Designing a minibinder against a Yersiniaceae tail fiber assembly protein

Target, the tail fiber assembly protein: MKLISLVKYTPDNPLTIPGLDINYLRDENGHDWYEAQKDFAIDTLKIAYTSDGIIRQCSTDISALWPENMSVDEIARPEAPEASLNDGSWSFDGVNLTQTPTDYVAQSTAKKAELIADATLNIDPLQDAVDLEMATDEEAALLVSWKKYRVLLSRVDTGTAPDITWPPLPE

Starting minibinder: SLPPAPEEPGSAYLGRRPDGSVVLRFFVYREDFRSDFARDAVRIERVGDRLRVEVVAPDPPEMLRRLRIRPR

Backbone model:
Amino acid sequence: MKLISLVKYTPDNPLTIPGLDINYLRDENGHDWYEAQKDFAIDTLKIAYTSDGIIRQCSTDISALWPENMSVDEIARPEAPEASLNDGSWSFDGVNLTQTPTDYVAQSTAKKAELIADATLNIDPLQDAVDLEMATDEEAALLVSWKKYRVLLSRVDTGTAPDITWPPLPE
Amino acid sequence: SLPPAPEEPGSAYLGRRPDGSVVLRFFVYREDFRSDFARDAVRIERVGDRLRVEVVAPDPPEMLRRLRIRPR
């Protein structure tokens, strides 16, 4: 079963439940989403994808989809876990699944920036304590450890992702 | 976690489960959660100040009866 471009619509005789607004979807050929669900096979993987082909929802249970502004198809169960298809890395062209490679360099660059920012959050109060002559010996030693960690982070080459050795967190 | 639902509180939709039963899924503010929803809910998930709720029944007439709602 295949449904293309499901959009919100108002049926002729909508159900009324006080306090709730029942939403309905219809495909480009006029098939109602709730009624069409009975026409999907039980043991297939159901996918919902946006007009760009990116899979946004997947389940073996058709009732688990809410494919507003999406298309729906069903495929023989893949070897991969069903949850992995809806992580934004999978595309469907109406016949074939294709996975876009993860951008490890961009991911690692973001991680490096986050770790440097976190290190700075730990350094700043310790540095203030040292500057005000209020630091304990333990705080002064911790400051040195955090500063060393931040220096090592700044030297990480994220262009080697995913093969990166991250410096260990200070004790 | 529960399947996707319309984000507006009070919005709901029907689904057909693999066993042939009917599910009603909806989203409400926590303070708007009624006792009849709690009685008939099979799953409730807290999302901030809101609740995602799932109610299951054998068919649409029984769904309406369980929520104390009569069809038009």
């Amino acid at each position: 079963m295949k449904l293309i471009s499901l959009v919100k619509y108002t049926p002729d005789n909508p159900l009324t439940i006080p306090g709730l607004d029942i939403n309905y979807l219809r495909d480009e050929n006029g098939h109602d989403w709730y009624e069409a669900q009975k026409d999907f096979a039980i043991d297939t993987l159901k996918i919902a994808y946006t007009s760009d082909g990116i899979i946004r929802q997947c389940s073996t249970d058709i009732s688990a989809l809410w494919p507003e502004n999406m298309s729906v198809d069903e495929i023989a169960r893949p070897e991969a876990p069903e949850a992995s298809l809806n992580d934004g890395s999978w595309s469907f062209d109406g016949v074939n699944l294709t996975q876009t490679p993860t951008d490890y360099v961009a991911q690692s660059t973001a991680k490096k920036a986050e770790l440097i920012a976190d290190a700075t959050l730990n350094i700043d109060p310790l540095q203030d304590a040292v500057d005000l002559e209020m630091a304990t010996d333990e705080e002064a030693a911790l400051l040195v450890s955090w500063k060393k960690y931040r220096v090592l982070l700044s030297r990480v080459d994220t262009g080697t992702a995913p093969d990166i050795t991250w410096p260990p967190l200070p004790e | 976690s529960l399947p996707p639902a319309p984000e507006e509180p009070g919005s709901a939709y029907l689904g057909r489960r693999p066993d042939g039963s009917v599910v009603l899924r909806f989203f409400v503010y926590r303070e708007d959660f009624r006792s009849d929803f709690a009685r008939d809910a099979v799953r409730i998930e807290r999302v901030g100040d809101r609740l995602r709720v799932e109610v299951v029944a054998p068919d649409p007439p029984e769904m309406l009866r369980r929520l104390r709602i009569r069809p038009r």

All structures and binding outcomes here were predicted by computation, and none was measured.

Round 1. The binder received Tyr13Ser + Arg16Pro + Arg25Gly. Tyr13 had rested against target Trp66, and Arg25 had hydrogen-bonded to target Ser63's backbone. Arg16 had lain along target Tyr34, Gln37 and Lys38, forming hydrogen bonds and a salt bridge to Glu35. The predicted interaction was severely undermined, and no reliable pose emerged. The swaps probably removed several anchors at once, and proline, lacking a backbone NH, also suits strands poorly.

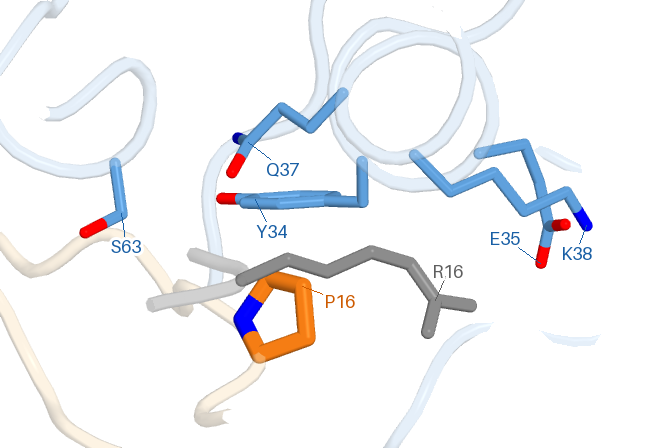
Arg16Pro near target Tyr34, Glu35 and Gln37, with the old side chain gray, the new one orange and target residues blue. Throughout, dashed lines are the polar contacts of just the one model drawn; the description keeps to bonds found in a majority of the models.

Round 2. In Pro4Asn + Arg16Ser + Ile69Leu, Pro4 had touched target Gln57, Arg16 had held the Tyr34 patch, and Ile69 had grazed target Pro18. Scoring suggested poorer binding than for the starting design. The binder shifted, with Ser16 hydrogen-bonding to target Ser63, Leu69 meeting target Tyr34, and binder Leu64 and Leu67 leaving target Ile17. Serine was probably too short to hold arginine's patch.

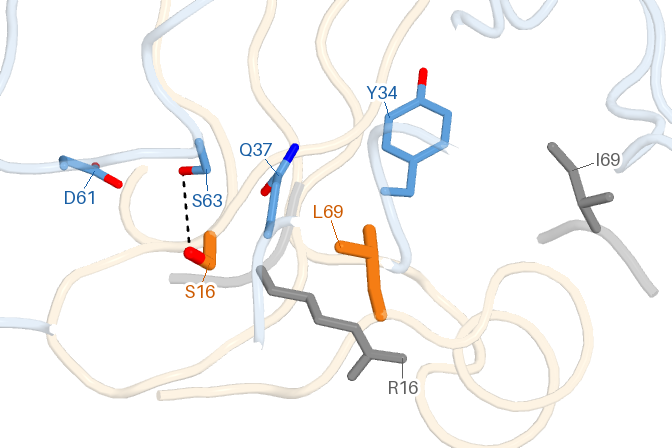
Arg16Ser and Ile69Leu near target Tyr34, Gln37 and Ser63, with the old binder overlaid on the new pose.

Round 3. Next came Leu14Val + Arg16Trp + Val22Met. Binder Leu14 and Arg16 had both leaned on target Tyr34, which Val22 only brushed. The swaps sharply compromised predicted affinity and gave no dependable pose. Tryptophan may have been too bulky for Arg16's site, though the other swaps could share the blame.

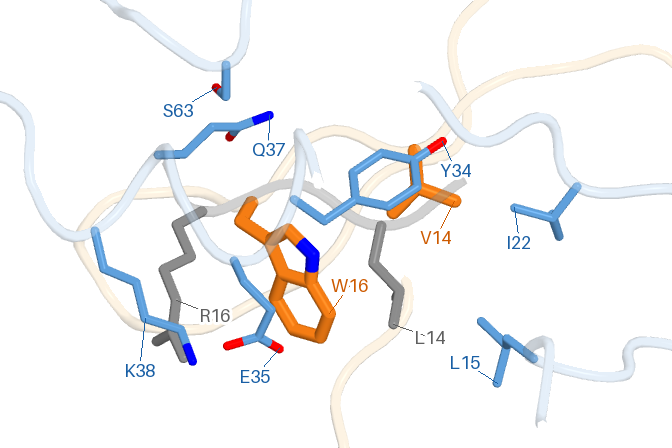
Arg16Trp and Leu14Val beside target Ile22, Tyr34 and Gln37.

Round 4. The swaps were Ala5Met + Ser11Glu + Pro60Trp. Ala5 had lacked a steady contact, Ser11 had skimmed target Asp21 and Asn23, and Pro60 had grazed target Tyr34. Against the starting design, the variant won on predicted affinity and became the current lead. Trp60 covered target Leu15 and Ile17, and Met5 reached target Trp66. Glu11 hydrogen-bonded to target Asn23, despite lying near the like-charged Asp21. Extra buried hydrophobic surface plausibly helped, but no swap was tested alone.

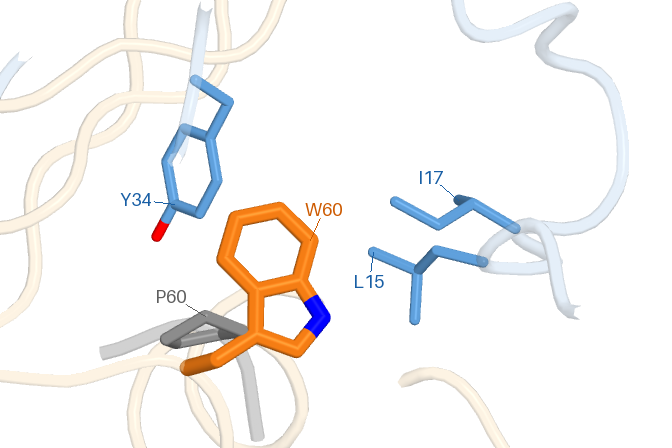
Pro60Trp with target Leu15, Ile17 and Tyr34.

Round 5. The lead received Met5Gln + Ala12Phe + Gly15Asn. Met5 had touched target Trp66, and Gly15 had brushed target Tyr34, Gln37 and Ser63. Ala12 had nestled against target Leu20 and Ile22, pairing backbone to backbone with Asp21 and Asn23. The variant was expected to grip far more loosely than the lead, and no pose was trustworthy. Such pairing requires close approach, which a phenyl ring may have blocked.

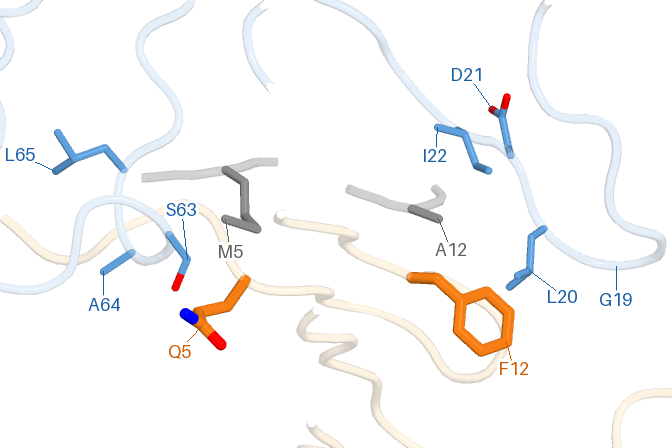
Ala12Phe and Met5Gln with target Leu20, Asp21, Ile22 and Leu65.

Round 6. In Gly10Lys + Ala12Lys + Arg16Leu, Gly10 and Ala12 had paired with the target backbone around Asp21, and Arg16 had bridged to target Glu35. The set was predicted to reduce affinity greatly, with no credible pose. Long lysines may have crowded the backbone pairing, while leucine offered no polar group for position 16.

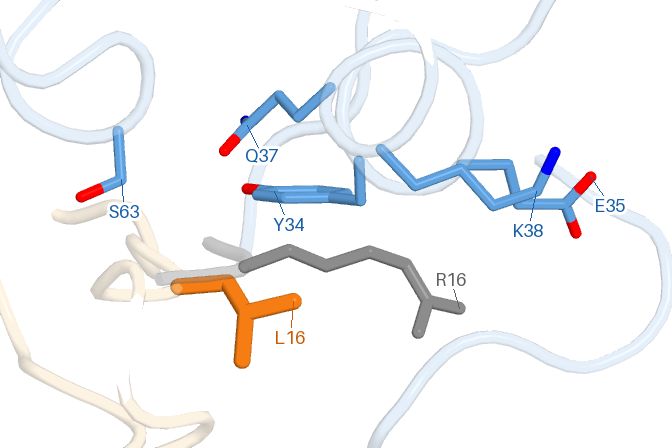
Arg16Leu beside target Tyr34, Glu35, Gln37 and Lys38.

Round 7. This round made Tyr13Lys + Leu14Tyr + Phe26Leu. Tyr13 had touched target Asn23 and Trp66, and Phe26 target Leu20. Leu14 had sat against target Ile22, Tyr24 and Tyr34, with a backbone hydrogen bond to Gln37. The modelled interaction was badly undermined. Much of the packing survived, but Lys13 lost target Asn23, and the backbone bonds from binder position 14 to Gln37 and Ala12 to Asn23 disappeared. The strand was perhaps less well seated.

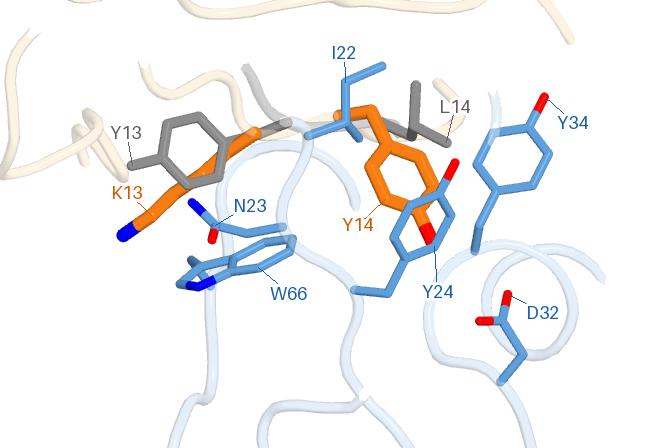
Leu14Tyr and Tyr13Lys among target Ile22, Asn23, Tyr24, Tyr34 and Trp66.

Round 8. Leu14Ile + Arg16His + Ile69Asn replaced two residues that lay against target Tyr34, plus Ile69, which now touched target Ile17 and Pro18. Scoring suggested essentially unchanged binding, and the lead stayed. Ile14 kept leucine's hydrophobic partners, while Asn69 made no steady contact. His16 lost the salt bridge but still lay along target Tyr34, Gln37 and Lys38 and hydrogen-bonded to Tyr34. Packing combined with hydrogen bonding thus seemed to matter more there than charge.

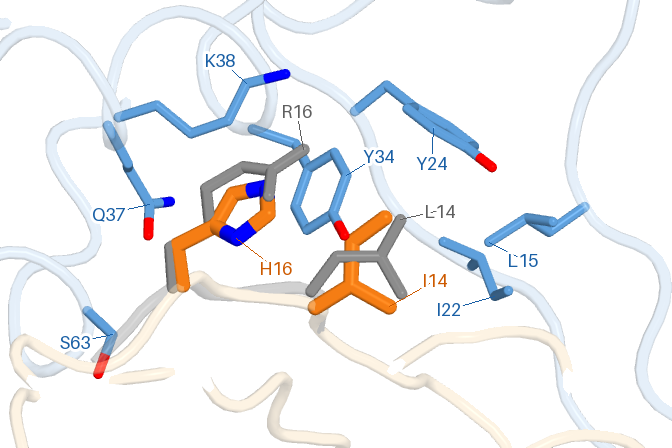
Arg16His and Leu14Ile with target Ile22, Tyr24, Tyr34 and Gln37.

Round 9. The swaps were Pro6Lys + Tyr13Phe + Pro18Leu. Binder Pro6 had grazed target Trp66, Tyr13 had touched target Asn23 and Trp66, and binder Pro18 had met target Ile42. The changes compromised predicted affinity. Phe13 and Leu18 kept those partners, but Lys6 sat near target Lys8, and binder Leu14 lost its backbone bond to target Gln37. Repulsion between the lysines may have contributed.

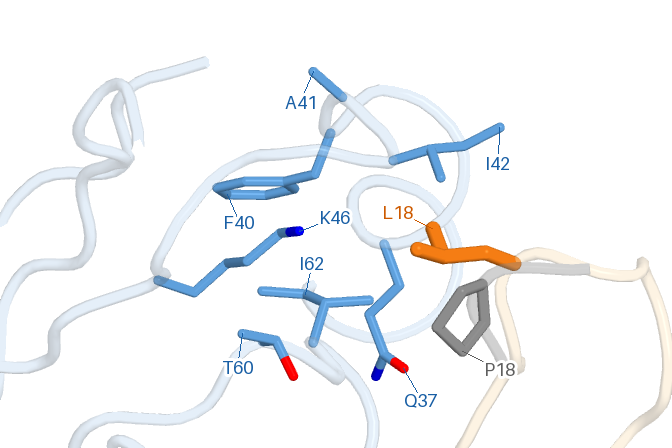
Pro18Leu near target Phe40, Ile42 and Ile62.

Round 10. In Pro4Ser + Glu11Ser + Tyr13Ser + Arg16Pro, the old residues had engaged target Gln57, Asn23, Trp66 and the Tyr34 patch, respectively. Against the lead, the variant lost heavily on predicted affinity and found no convincing pose. It shared Ser13 and Pro16 with round 1, which cast suspicion on that pair without separating them.

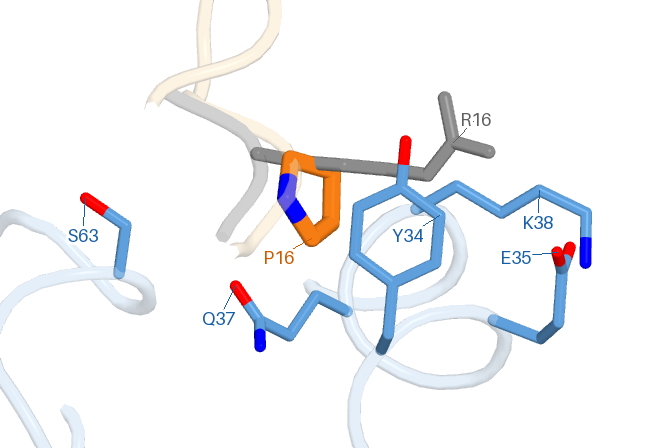
Arg16Pro near target Tyr34, Glu35 and Gln37, with the variant overlaid on the lead's pose.

Round 11. Next came Phe26Ala + Val47Asp + Ile69Val. Phe26 had rested on target Leu20, Ile69 had touched target Ile17 and Pro18, and Val47 had made no steady contact. The variant was expected to grip more tightly and became the current lead. Ala26 kept target Leu20, Val69 moved onto Gly19 and Leu20, and Asp47 stayed clear. Binder Leu24 and Pro71 also reached this target loop, although Met5 left target Trp66 and some backbone bonds were lost. Smaller side chains may have let the loop settle closer.

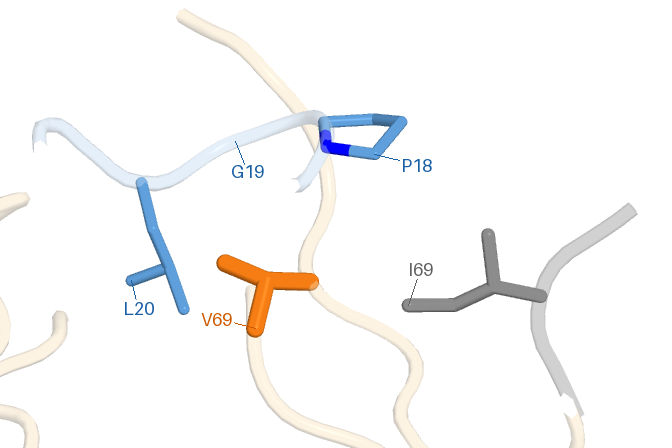
Ile69Val with target Pro18, Gly19 and Leu20, with the old binder overlaid on the new pose.

Round 12. The lead received Arg16Glu + Arg17Ile + Leu24Ile + Arg25Glu. Arg16 had bridged to target Glu35, Arg17 had skimmed target Asp61 and Ser63, Leu24 had touched target Leu20, and Arg25 had bonded to target Ser63's backbone. The set was predicted to reduce affinity drastically, leaving no reliable pose. Trading arginines for acids near target Glu35 and Asp61 probably turned attraction into repulsion.

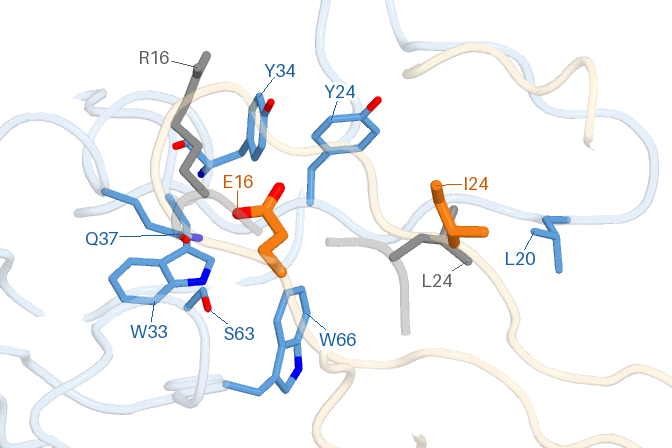
Arg16Glu and Leu24Ile near target Leu20, Tyr34 and Gln37, with the variant overlaid on the lead's pose.

Round 13. The swaps were Glu11Val + Tyr13Trp + Arg17Tyr + Val23Phe. Glu11 and Tyr13 had touched target Asn23, with Tyr13 also contacting and hydrogen-bonding to target Trp66. Arg17 and Val23 had brushed target Ser63. The computed interaction was severely undermined, and the pose was uncertain. The new aromatic rings may have overfilled the space around target Ser63 and Trp66.

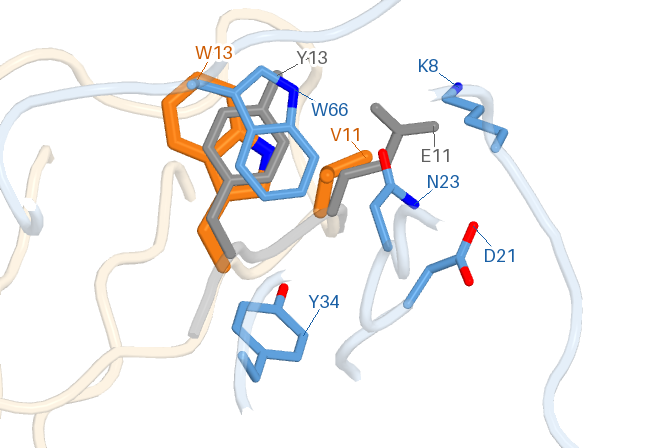
Glu11Val and Tyr13Trp beside target Asp21, Asn23 and Trp66.

Round 14. In Arg30Ala + Arg39Glu + Ala41Arg + Leu67Ile, only Leu67 had held a steady contact, with target Ile17. Scoring suggested better binding, and the variant became the current lead. Ile67 merely grazed target Ile17, and the other new residues stayed off the interface. Elsewhere, binder Arg17 gained a salt bridge to target Asp61, Leu24 reached target Ile17, and Pro4 moved from target Gln57 to Trp66. The swapped residues' own contacts did not explain the gain, which may have been indirect.

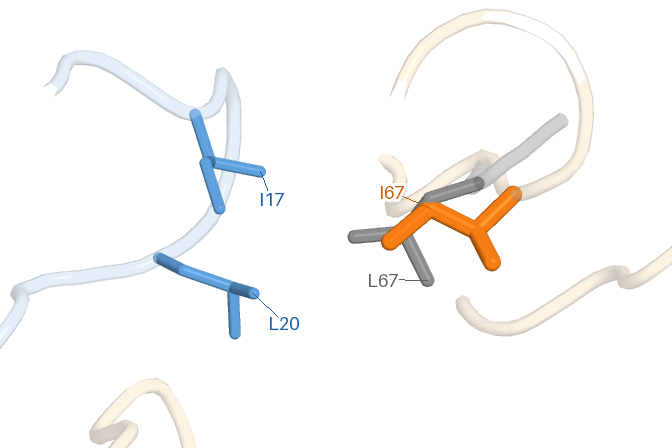
Leu67Ile with target Ile17 and Leu20.

Round 15. This round made Glu11Asn + Arg16Asn + Leu64Arg + Ile67Lys. Glu11 had lightly touched target Leu20, Asp21 and Asn23, and Arg16 had held the Tyr34 patch. Leu64 had rested on target Ile17, which Ile67 grazed. The swaps greatly compromised predicted affinity. In a shifted pose, Asn11 and Asn16 formed hydrogen bonds, but Asn16 no longer lay against target Tyr34 or bridged to Glu35. Arg64 moved to target Leu15, and binder Ala12 left target Leu20. Charged side chains probably suited this hydrophobic loop poorly.

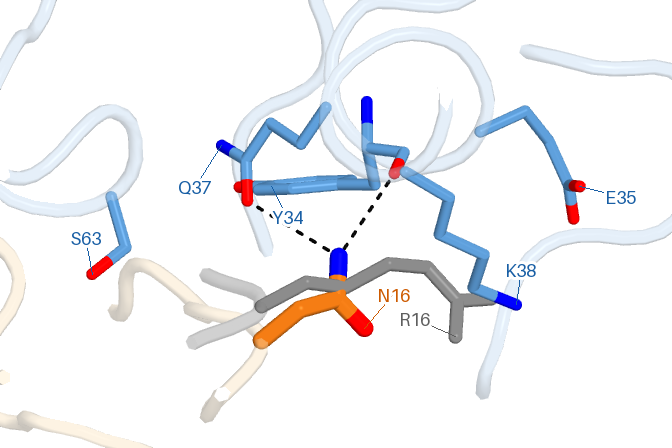
Arg16Asn beside target Tyr34, Glu35, Gln37 and Lys38.

Round 16. Glu11Arg + Ala12Phe + Leu24Val + Ile67Val all fell along the target loop. Glu11 had skimmed target Asp21, Ala12 had paired with it and Asn23, Leu24 had covered target Ile17 and Leu20, and Ile67 had brushed Ile17. Against the lead, the variant lost badly on predicted affinity, with no dependable pose. As in rounds 5 and 6, enlarging position 12 may have obstructed the backbone pairing.

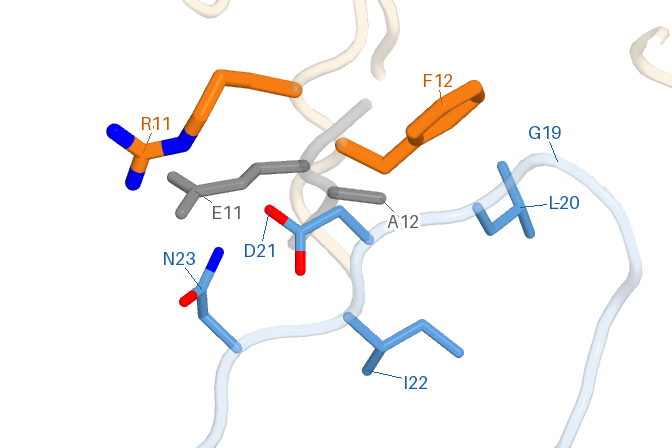
Ala12Phe and Glu11Arg near target Leu20, Asp21, Ile22 and Asn23.

Round 17. The swaps were Leu24Tyr + Val69Phe + Pro71Gln. Leu24 had touched target Ile17 and Leu20, Val69 target Gly19 and Leu20, and Pro71 target Gly19. The variant was expected to grip much more loosely than the lead. Phe69 kept valine's partners, but Tyr24 lost target Ile17, Gln71 moved to target Pro18, and binder Pro4 left target Trp66. Binder Trp60 gained target Ile17. The added bulk may have spoiled the close fit from round 11.

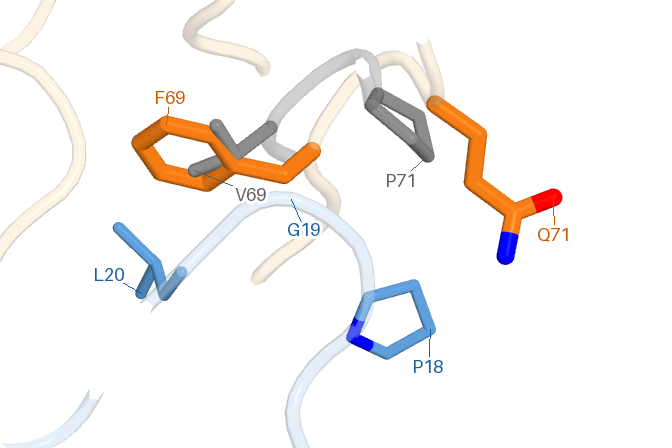
Val69Phe and Pro71Gln with target Pro18, Gly19 and Leu20.

The round 14 design was the best overall, carrying the swaps of rounds 4, 11 and 14. Its interface was modelled with confidence, and it was predicted to bind far better than the start.

Final minibinder: SLPPMPEEPGEAYLGRRPDGSVVLRAFVYAEDFRSDFAEDRVRIERDGDRLRVEVVAPDWPEMLRRIRVRPR

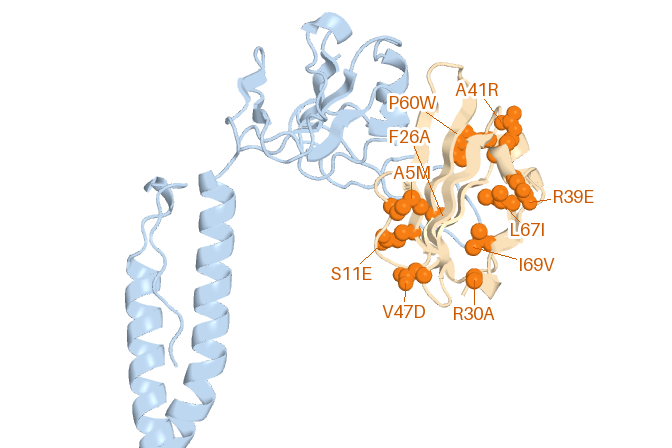
The whole final complex, with the target pale blue, the binder pale orange and side chains that differ from the start as orange spheres.

Because swaps always came in groups, the lessons for single positions remained inferences. The predictions favored a binder strand whose Gly10 and Ala12 paired with the target backbone at Asp21 and Asn23, with position 12 kept small. They favored tyrosine at binder position 13, against target Asn23 and Trp66, and leucine or isoleucine at 14, against target Ile22, Tyr24 and Tyr34. Position 16 did best with arginine or histidine, which could both lie against target Tyr34 and hydrogen-bond to it. Binder Arg17 and Arg25 supplied polar links to target Asp61 and Ser63.

Around the target loop from Leu15 to Leu20, the predictions favored hydrophobic cover of graded size: a large Trp60, which also hydrogen-bonded to target Tyr34, medium Leu24 and Leu64, and compact Ala26, Val69 and Pro71. They argued against bulk at binder positions 12, 24 and 69, proline at 16, positive charges facing target Ile17 or Lys8, and acids in place of the arginines near target Glu35 and Asp61.